# Shaping an antibody against RecX

The starting design is an antibody Fv modelled against the regulatory protein RecX from Gammaproteobacteria. All structures here are computed, and every verdict rests on prediction rather than measured affinity.

Target: MRLLARREHSARELAHKLAARGCAASTIDELLQALRQEGLQSDARFAESHARSRVERGYGPLKIRAELAERGVDEGLIEEALAPWSESWMELARGQWQKRFGQPPADRAAWAKQARFLQGRGFPSGLISRLMNEIERDTE

Starting design: VH: EVQLVESGGGLVQPGGSLRLSCAASGFTSDDYWEHWVRQAPGKGLEWVASIYVNLGIPYYADSVKGRFTISADTSKNTAYLQMNSLRAEDTAVYYCAREDLTPGEFKYYWGQGTLVTVSS VL: DIQMTQSPSSLSASVGDRVTITCRASQSIGNQLAWYQQKPGKAPKLLIYSASKLQSGVPSRFSGSRSGTDFTLTISSLQPEDFATYYCQQLYSLFLTFGQGTKVEIK

Modelled complex:
Amino acid sequence: MRLLARREHSARELAHKLAARGCAASTIDELLQALRQEGLQSDARFAESHARSRVERGYGPLKIRAELAERGVDEGLIEEALAPWSESWMELARGQWQKRFGQPPADRAAWAKQARFLQGRGFPSGLISRLMNEIERDTE
Amino acid sequence: EVQLVESGGGLVQPGGSLRLSCAASGFTSDDYWEHWVRQAPGKGLEWVASIYVNLGIPYYADSVKGRFTISADTSKNTAYLQMNSLRAEDTAVYYCAREDLTPGEFKYYWGQGTLVTVSS
Amino acid sequence: DIQMTQSPSSLSASVGDRVTITCRASQSIGNQLAWYQQKPGKAPKLLIYSASKLQSGVPSRFSGSRSGTDFTLTISSLQPEDFATYYCQQLYSLFLTFGQGTKVEIK
Repeated sequence: MRLLARREHSARELAHKLAARGCAASTIDELLQALRQEGLQSDARFAESHARSRVERGYGPLKIRAELAERGVDEGLIEEALAPWSESWMELARGQWQKRFGQPPADRAAWAKQARFLQGRGFPSGLISRLMNEIERDTE
Repeated sequence: EVQLVESGGGLVQPGGSLRLSCAASGFTSDDYWEHWVRQAPGKGLEWVASIYVNLGIPYYADSVKGRFTISADTSKNTAYLQMNSLRAEDTAVYYCAREDLTPGEFKYYWGQGTLVTVSS
Repeated sequence: DIQMTQSPSSLSASVGDRVTITCRASQSIGNQLAWYQQKPGKAPKLLIYSASKLQSGVPSRFSGSRSGTDFTLTISSLQPEDFATYYCQQLYSLFLTFGQGTKVEIK
């Protein structure tokens, strides 16, 4: 109960925390089933909350997807959680680029540094390539 | 000592395919551009393709776009140029070059070239 | 694309002469220019990087300079081994380009 009072949890994350506190596996299964039946735990709510928080922190879809998968959220729920931003990833990536650099790269080393930053934020390389090309055109 | 060695050149008929390889030794950076540059007999240097190997992001000259594919296998310290739908004007010595992006002096290494001849 | 206009296309000079080769970029490229020497049947050899910096192991008779978009390679005293074709290359764009080359013949 106290874990859920702080934030949403995936079922896997909650099971891991309970196991680390010495709960037996059968007890964990019963507790998780009861929590889901009462609406106190939901992988869908966790995924939606996590995705929104990470997007607000400037992270892209690949990183968020990997984080949700690691926490045991199934693929269908991951896709639902990311859907609100499906048309926004380019604008979001541009915003992160603008905040961090704000200047077109002066050479190929600077280009690589900017591209690796965006990759580290979890943006796919196809999107990065398109964004970097737009940045060059905007400065012509 | 950094060395780049190209291989896979040869004689091929128009419309054919070849795959060039560029194997590196003595090179330990994993932050680099791989380039392919060609030189037709008696002509100047012409850039063909580049790849930023960390992200696999390629760029191509208009003359080869859609026919050539650059790739890299960093675990083998090797880059490739897949050449499809070859034409007579693709006849050239093909050089690989590697642009090391690690901080410091400019580090740009060339292979010795491999000949590709496209002829009936 | 950035055009690199190299001149002259060829020249003949005597041992000891001062030789000057120029490249002009079609737009600003800062110092992102390299000079190469190529001898028949060999790969290009880097001489100058960053417009003016001499590569390790290259004789000091080679020098490079920039004025705006105009770049110059100078050989202060031509030697017999300097018979070659020289190329500039811009390194500013993701779409690399070379000058057309300058063939230096020694009389």

Numbering runs sequentially along each chain. Antibody residues are marked heavy or light; unmarked residues belong to RecX.

The Fv sits on a mostly helical patch. Heavy W33, heavy Y52, heavy I57, heavy Y59 and light L94 surround W111, while heavy E99 forms a salt bridge with R108. The light chain also reaches the loop at A106. Each candidate is compared with the reference, the best design so far.

## Heavy L55->N and heavy L101->N

Q: What happens when these leucines, in CDR-H2 and CDR-H3, become asparagines?

A: Predicted affinity is far lower. Heavy L55 rests against A115 and Q119, and heavy L101 against A109. The candidate has no reliable pose, but polar amides plausibly cover those alanines poorly. Either replacement could be responsible.

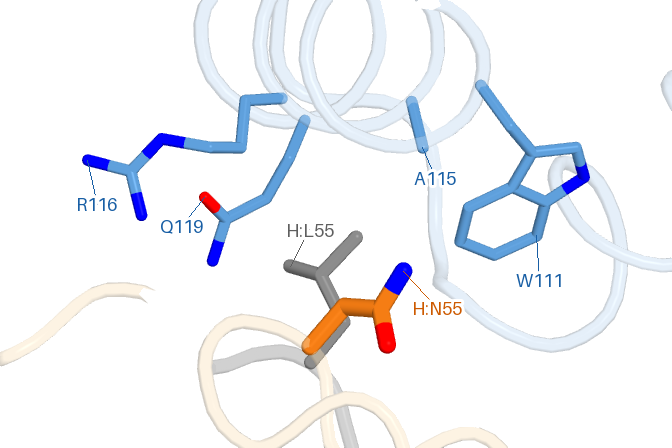
Heavy L55->N, overlaid on the earlier pose near W111, A115, R116 and Q119, with the old side chain gray, the new one orange and target residues blue. These views use one predicted model apiece and draw its polar contacts as dashes; the discussion ignores those that don't recur across predictions.

## Heavy Y52->I and light Q32->L

Q: How do aliphatic side chains fare at these CDR-H2 and CDR-L1 positions?

A: The candidate is predicted to bind more weakly. Heavy Y52 spans W111, A112 and R116, whereas light Q32 only grazes A106 and D107. Losing the broad ring may be the cost, though the new pose is too uncertain to tell.

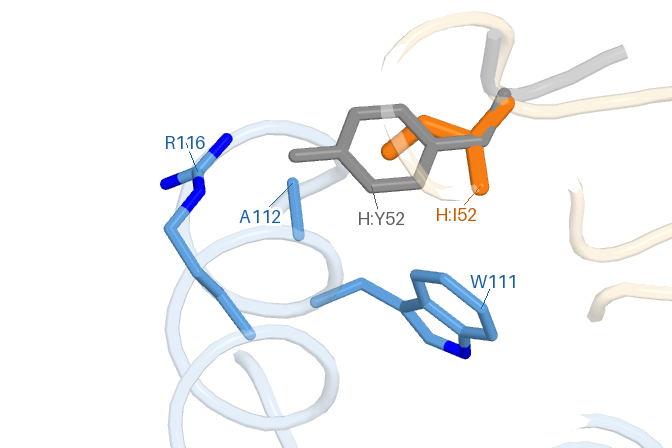
Heavy Y52->I beside W111, A112 and R116.

## Light G30->R and light Y92->N

Q: What if CDR-L1 gains an arginine while CDR-L3 trades tyrosine for asparagine?

A: Predicted affinity rises, and both replacements enter the reference. Light G30 has no steady contact, but the arginine lies against A106 and hydrogen-bonds to its backbone. Light N92 gives up the tyrosine's contact with A106 and just brushes E136. The arginine's reach may explain the gain, although neither change is tested alone.

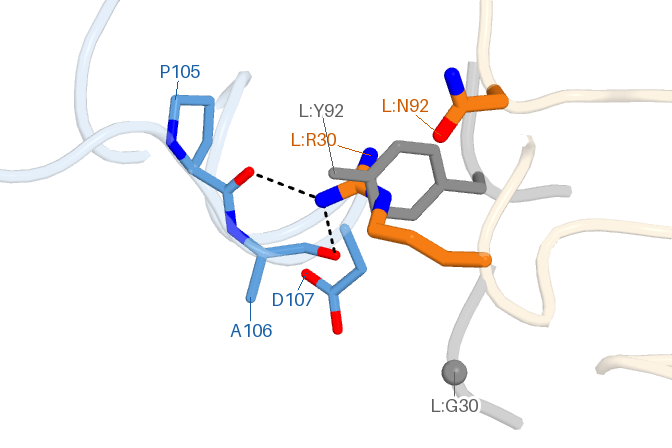
Light G30->R and light Y92->N, with P105, A106 and D107.

## Light R30->L and light L91->Y

Q: What follows from leucine in place of that arginine, plus tyrosine in CDR-L3?

A: This is a much poorer predicted binder. Light L30 hardly reaches A106, and its side chain cannot hydrogen-bond. Light position 91 only skims R108 with either residue, so suspicion falls on the arginine's loss.

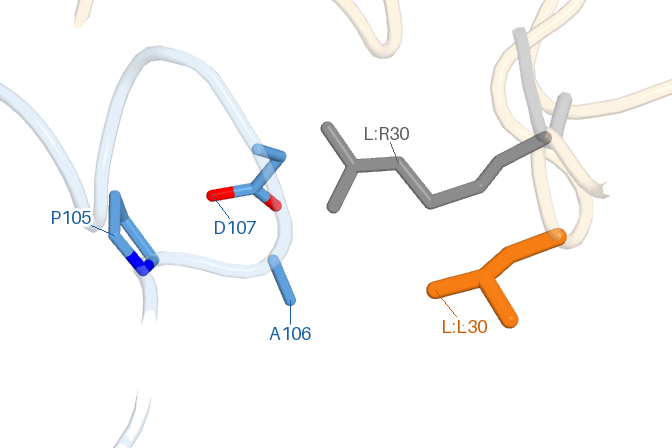
Light R30->L near P105, A106 and D107.

## Heavy D31->A and light R30->A

Q: What does alanine do at these charged CDR-H1 and CDR-L1 positions?

A: The pair is expected to hurt badly. In the reference, heavy D31 forms a salt bridge with R116 and light R30 bonds to the A106 backbone. A methyl side chain can do neither job, and no dependable pose emerges.

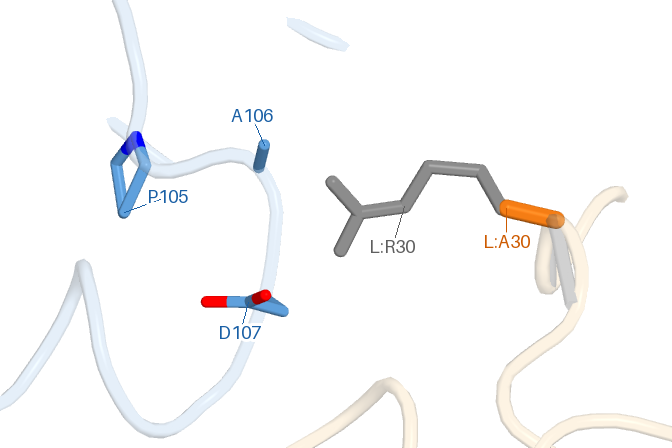
Light R30->A, overlaid on the earlier pose near P105, A106 and D107.

## Heavy I57->Y and light L91->G

Q: How about a larger residue in CDR-H2 and glycine in CDR-L3?

A: Predicted affinity falls. Heavy I57 lies against W111, S125 and S129; tyrosine keeps only S129. Heavy L55 shifts from Q119 toward W111 and S125, heavy Y52 loses R116, and heavy L101 loses R108. Light position 91 remains marginal. The bulky ring may unsettle its neighbors, though glycine could also loosen its loop.

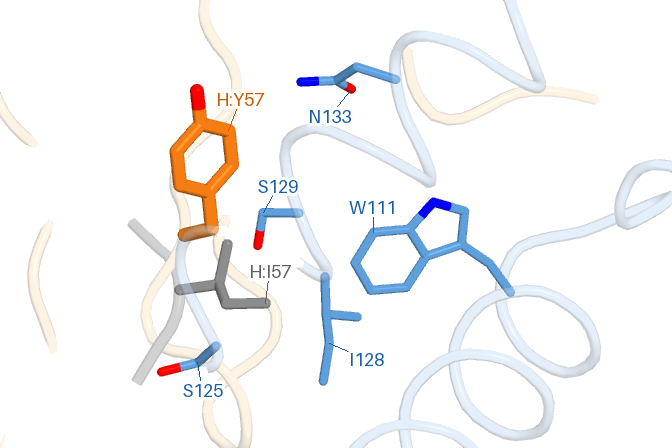
Heavy I57->Y among W111, S125, I128, S129 and N133.

## Heavy W33->A and heavy L55->I

Q: What comes of trimming the CDR-H1 tryptophan while swapping a leucine for its isomer?

A: The design is predicted to bind far more weakly. Heavy W33 covers both R108 and W111, which alanine is too small to do. Isoleucine's different branching might also disturb the fit at A115 and Q119. With no trustworthy pose, both explanations stay tentative.

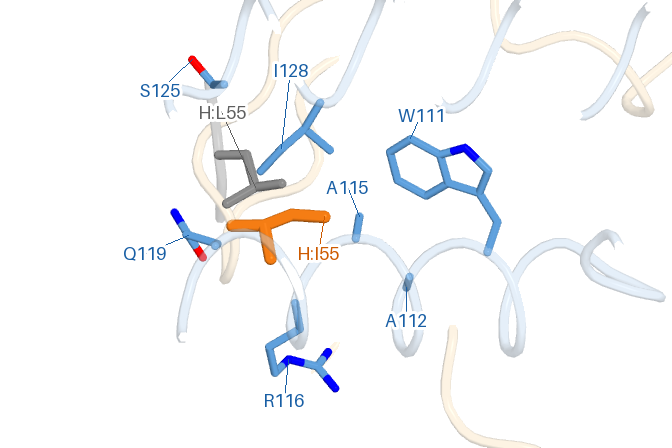
Heavy L55->I near W111, A115, Q119 and I128.

## Heavy L101->Q

Q: What does glutamine alone do in CDR-H3?

A: It is expected to hurt greatly. The reference leucine presses against R108, while glutamine merely grazes R108, A109 and A112. Added contact between heavy D31 and R116 does not compensate. This position appears to favor nonpolar packing, consistent with the earlier asparagine result.

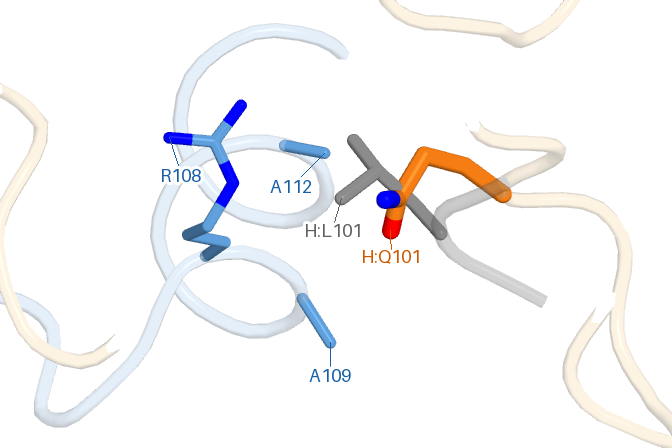
Heavy L101->Q beside R108, A109 and A112.

## Light S93->G and light L94->T

Q: What if two neighbors in CDR-L3 shrink?

A: Predicted affinity is about the same, so the reference stays. Light position 93 bonds to R108 through its own backbone, which glycine preserves. Light T94 still meets W111, and light Q32 gains contact with D107. These contacts seem to tolerate smaller side chains.

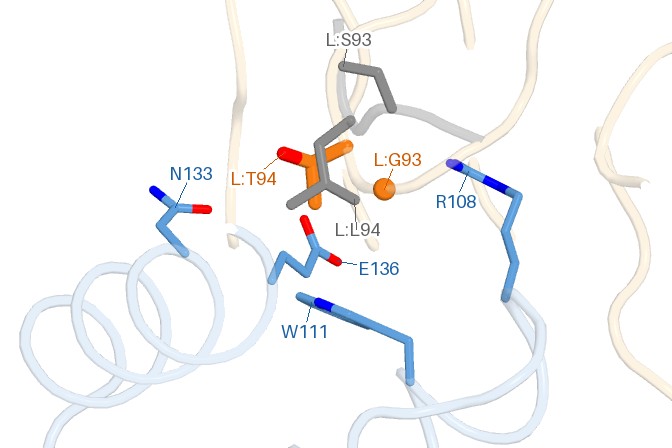
Light S93->G and light L94->T, with R108, W111, N133 and E136.

## Heavy Y52->E and heavy L55->H

Q: How does CDR-H2 respond to glutamate and histidine?

A: The result is a far poorer predicted binder, with no convincing pose. Glutamate might seem a partner for R116, but it removes the ring lying on W111 and A112. Histidine brings polarity where leucine covers A115. Lost hydrophobic packing is a reasonable guess.

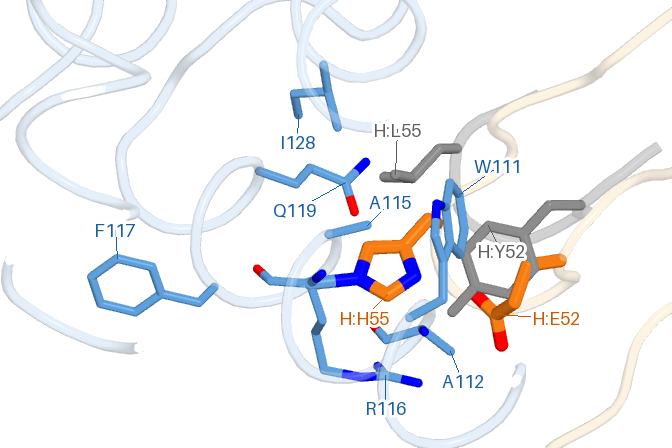
Heavy Y52->E and heavy L55->H near W111, A112, A115, R116 and Q119.

## Heavy D31->T and light R30->H

Q: What about neutral or weakly basic polar residues at these charged positions?

A: Predicted affinity drops sharply, and the pose is unresolved. Threonine lacks the charge to pair with R116, and histidine has less reach than arginine toward A106. Polarity alone seems insufficient for at least one of these roles.

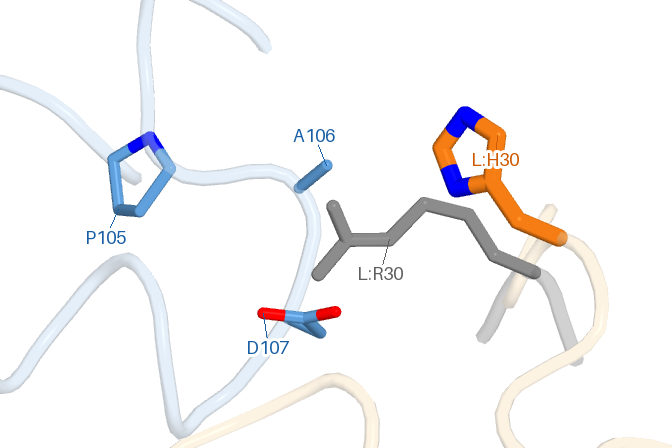
Light R30->H near P105, A106 and D107.

## Heavy T102->K and light Q32->N

Q: What happens with lysine in CDR-H3 and a shorter amide in CDR-L1?

A: The candidate is predicted to bind more tightly, and both replacements carry forward. Light Q32 only brushes D107, whereas asparagine hydrogen-bonds to the A106 backbone. The shorter side chain may place its amide better. Heavy position 102 makes no steady contact either way, but an indirect contribution remains possible.

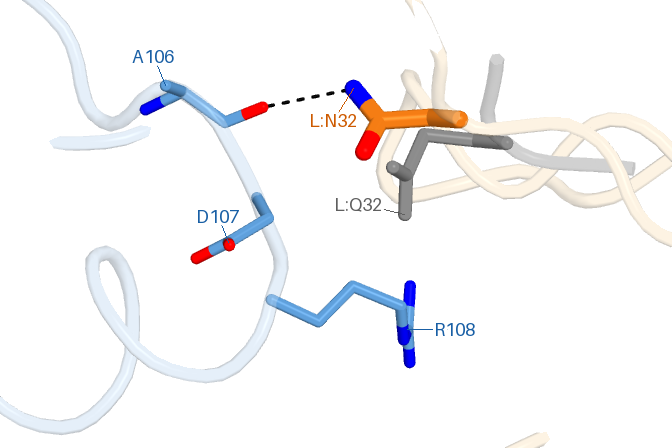
Light Q32->N beside A106, D107 and R108.

## Heavy I57->T and light R30->Q

Q: How do threonine in CDR-H2 and glutamine in CDR-L1 compare?

A: They are expected to hurt severely. Heavy T57 keeps W111 and adds a hydrogen bond to S129, while contact with S125 passes to heavy L55. Light R30 now bonds to the P105 backbone and lies on A106; glutamine loses that bond and scarcely touches A106. Light L91 also loses R108. A new hydrogen bond need not offset losses elsewhere.

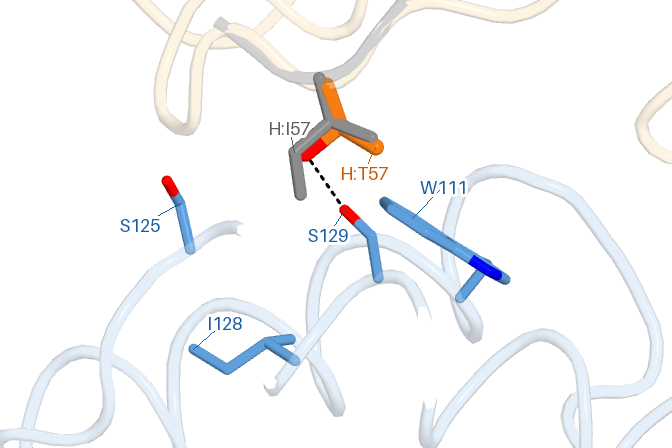
Heavy I57->T among W111, S125, I128 and S129.

## Heavy E99->Y

Q: What if this CDR-H3 acid becomes aromatic?

A: Predicted affinity is much lower. Tyrosine still lies against R108, but the salt bridge disappears. Heavy H35, light L94 and light L96 pick up contacts with R108 as light L91 and light S93 lose theirs. The arginine remains surrounded, which suggests that it needs a countercharge as well as cover.

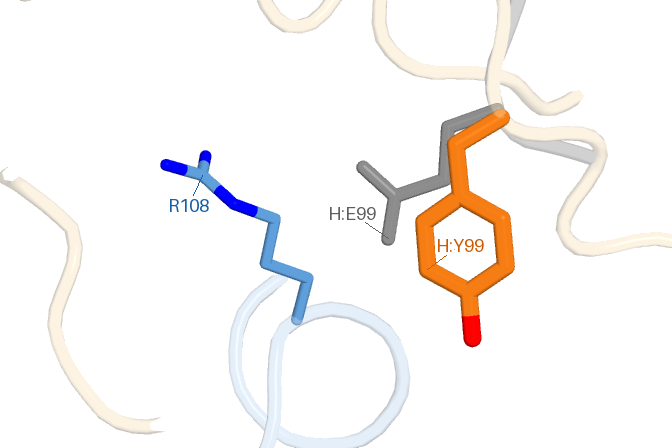
Heavy E99->Y beside R108.

## Heavy I57->L and light R30->S

Q: What do leucine in CDR-H2 and serine in CDR-L1 bring?

A: The pair is predicted to bind much more weakly. Heavy L57 retains W111 and S125 but loses S129. Light S30 has no lasting contact, giving up both P105 and A106. Every candidate that removes this arginine does far worse in prediction, though each carries a second change.

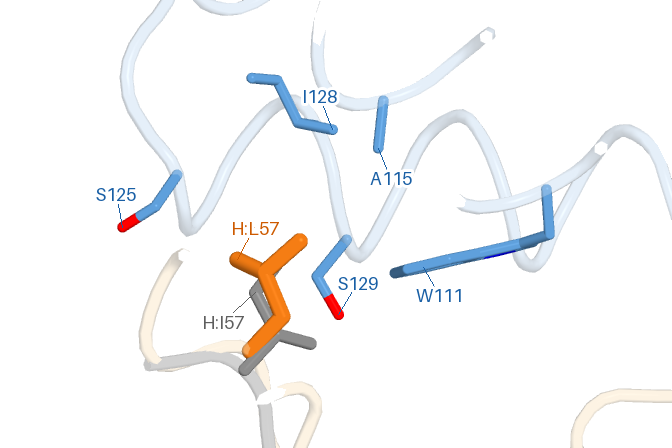
Heavy I57->L among W111, A115, S125, I128 and S129.

## Heavy H35->D

Q: What does aspartate do at the end of CDR-H1?

A: It makes a better predicted binder and is kept. Histidine only grazes R108; aspartate forms a salt bridge with it, alongside heavy E99. Heavy W33 gains a hydrogen bond to the R108 backbone, and light L94 and light L96 close on that residue while light L91 and light S93 let go. Fuller pairing of the arginine's charge probably explains the gain.

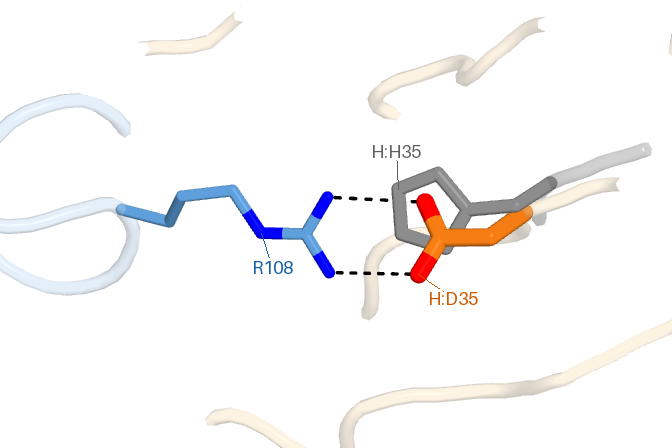
Heavy H35->D beside R108.

## What RecX wants from a binder

The best design carries heavy H35->D, heavy T102->K, light G30->R, light Q32->N and light Y92->N. Its modelled interface is confident, and its predicted affinity is far above the start's.

Final design: VH: EVQLVESGGGLVQPGGSLRLSCAASGFTSDDYWEDWVRQAPGKGLEWVASIYVNLGIPYYADSVKGRFTISADTSKNTAYLQMNSLRAEDTAVYYCAREDLKPGEFKYYWGQGTLVTVSS VL: DIQMTQSPSSLSASVGDRVTITCRASQSIRNNLAWYQQKPGKAPKLLIYSASKLQSGVPSRFSGSRSGTDFTLTISSLQPEDFATYYCQQLNSLFLTFGQGTKVEIK

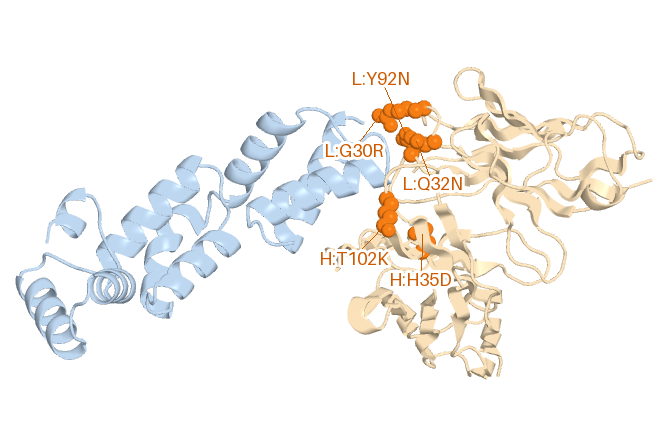
The final complex, with RecX pale blue, the antibody pale orange and side chains that differ from the start as orange spheres.

The predictions favor acids at heavy 35 and heavy 99 to pair with R108, and leucine at heavy 101 to pack nearby. Single replacements support each of these choices.

Evidence from paired replacements favors aromatic heavy W33 and heavy Y52 against W111, with aliphatic heavy L55 and heavy I57 covering the surface from A115 to S129. At the edges, it favors heavy D31 opposite R116, and the long light R30 and short light N32 as hydrogen-bond partners for the backbone around A106. Light 93 and light 94 tolerate smaller residues.

The predictions argue against removing the countercharges to the target's arginines, shortening light R30, or trading the heavy chain's hydrophobic contacts for small or polar side chains.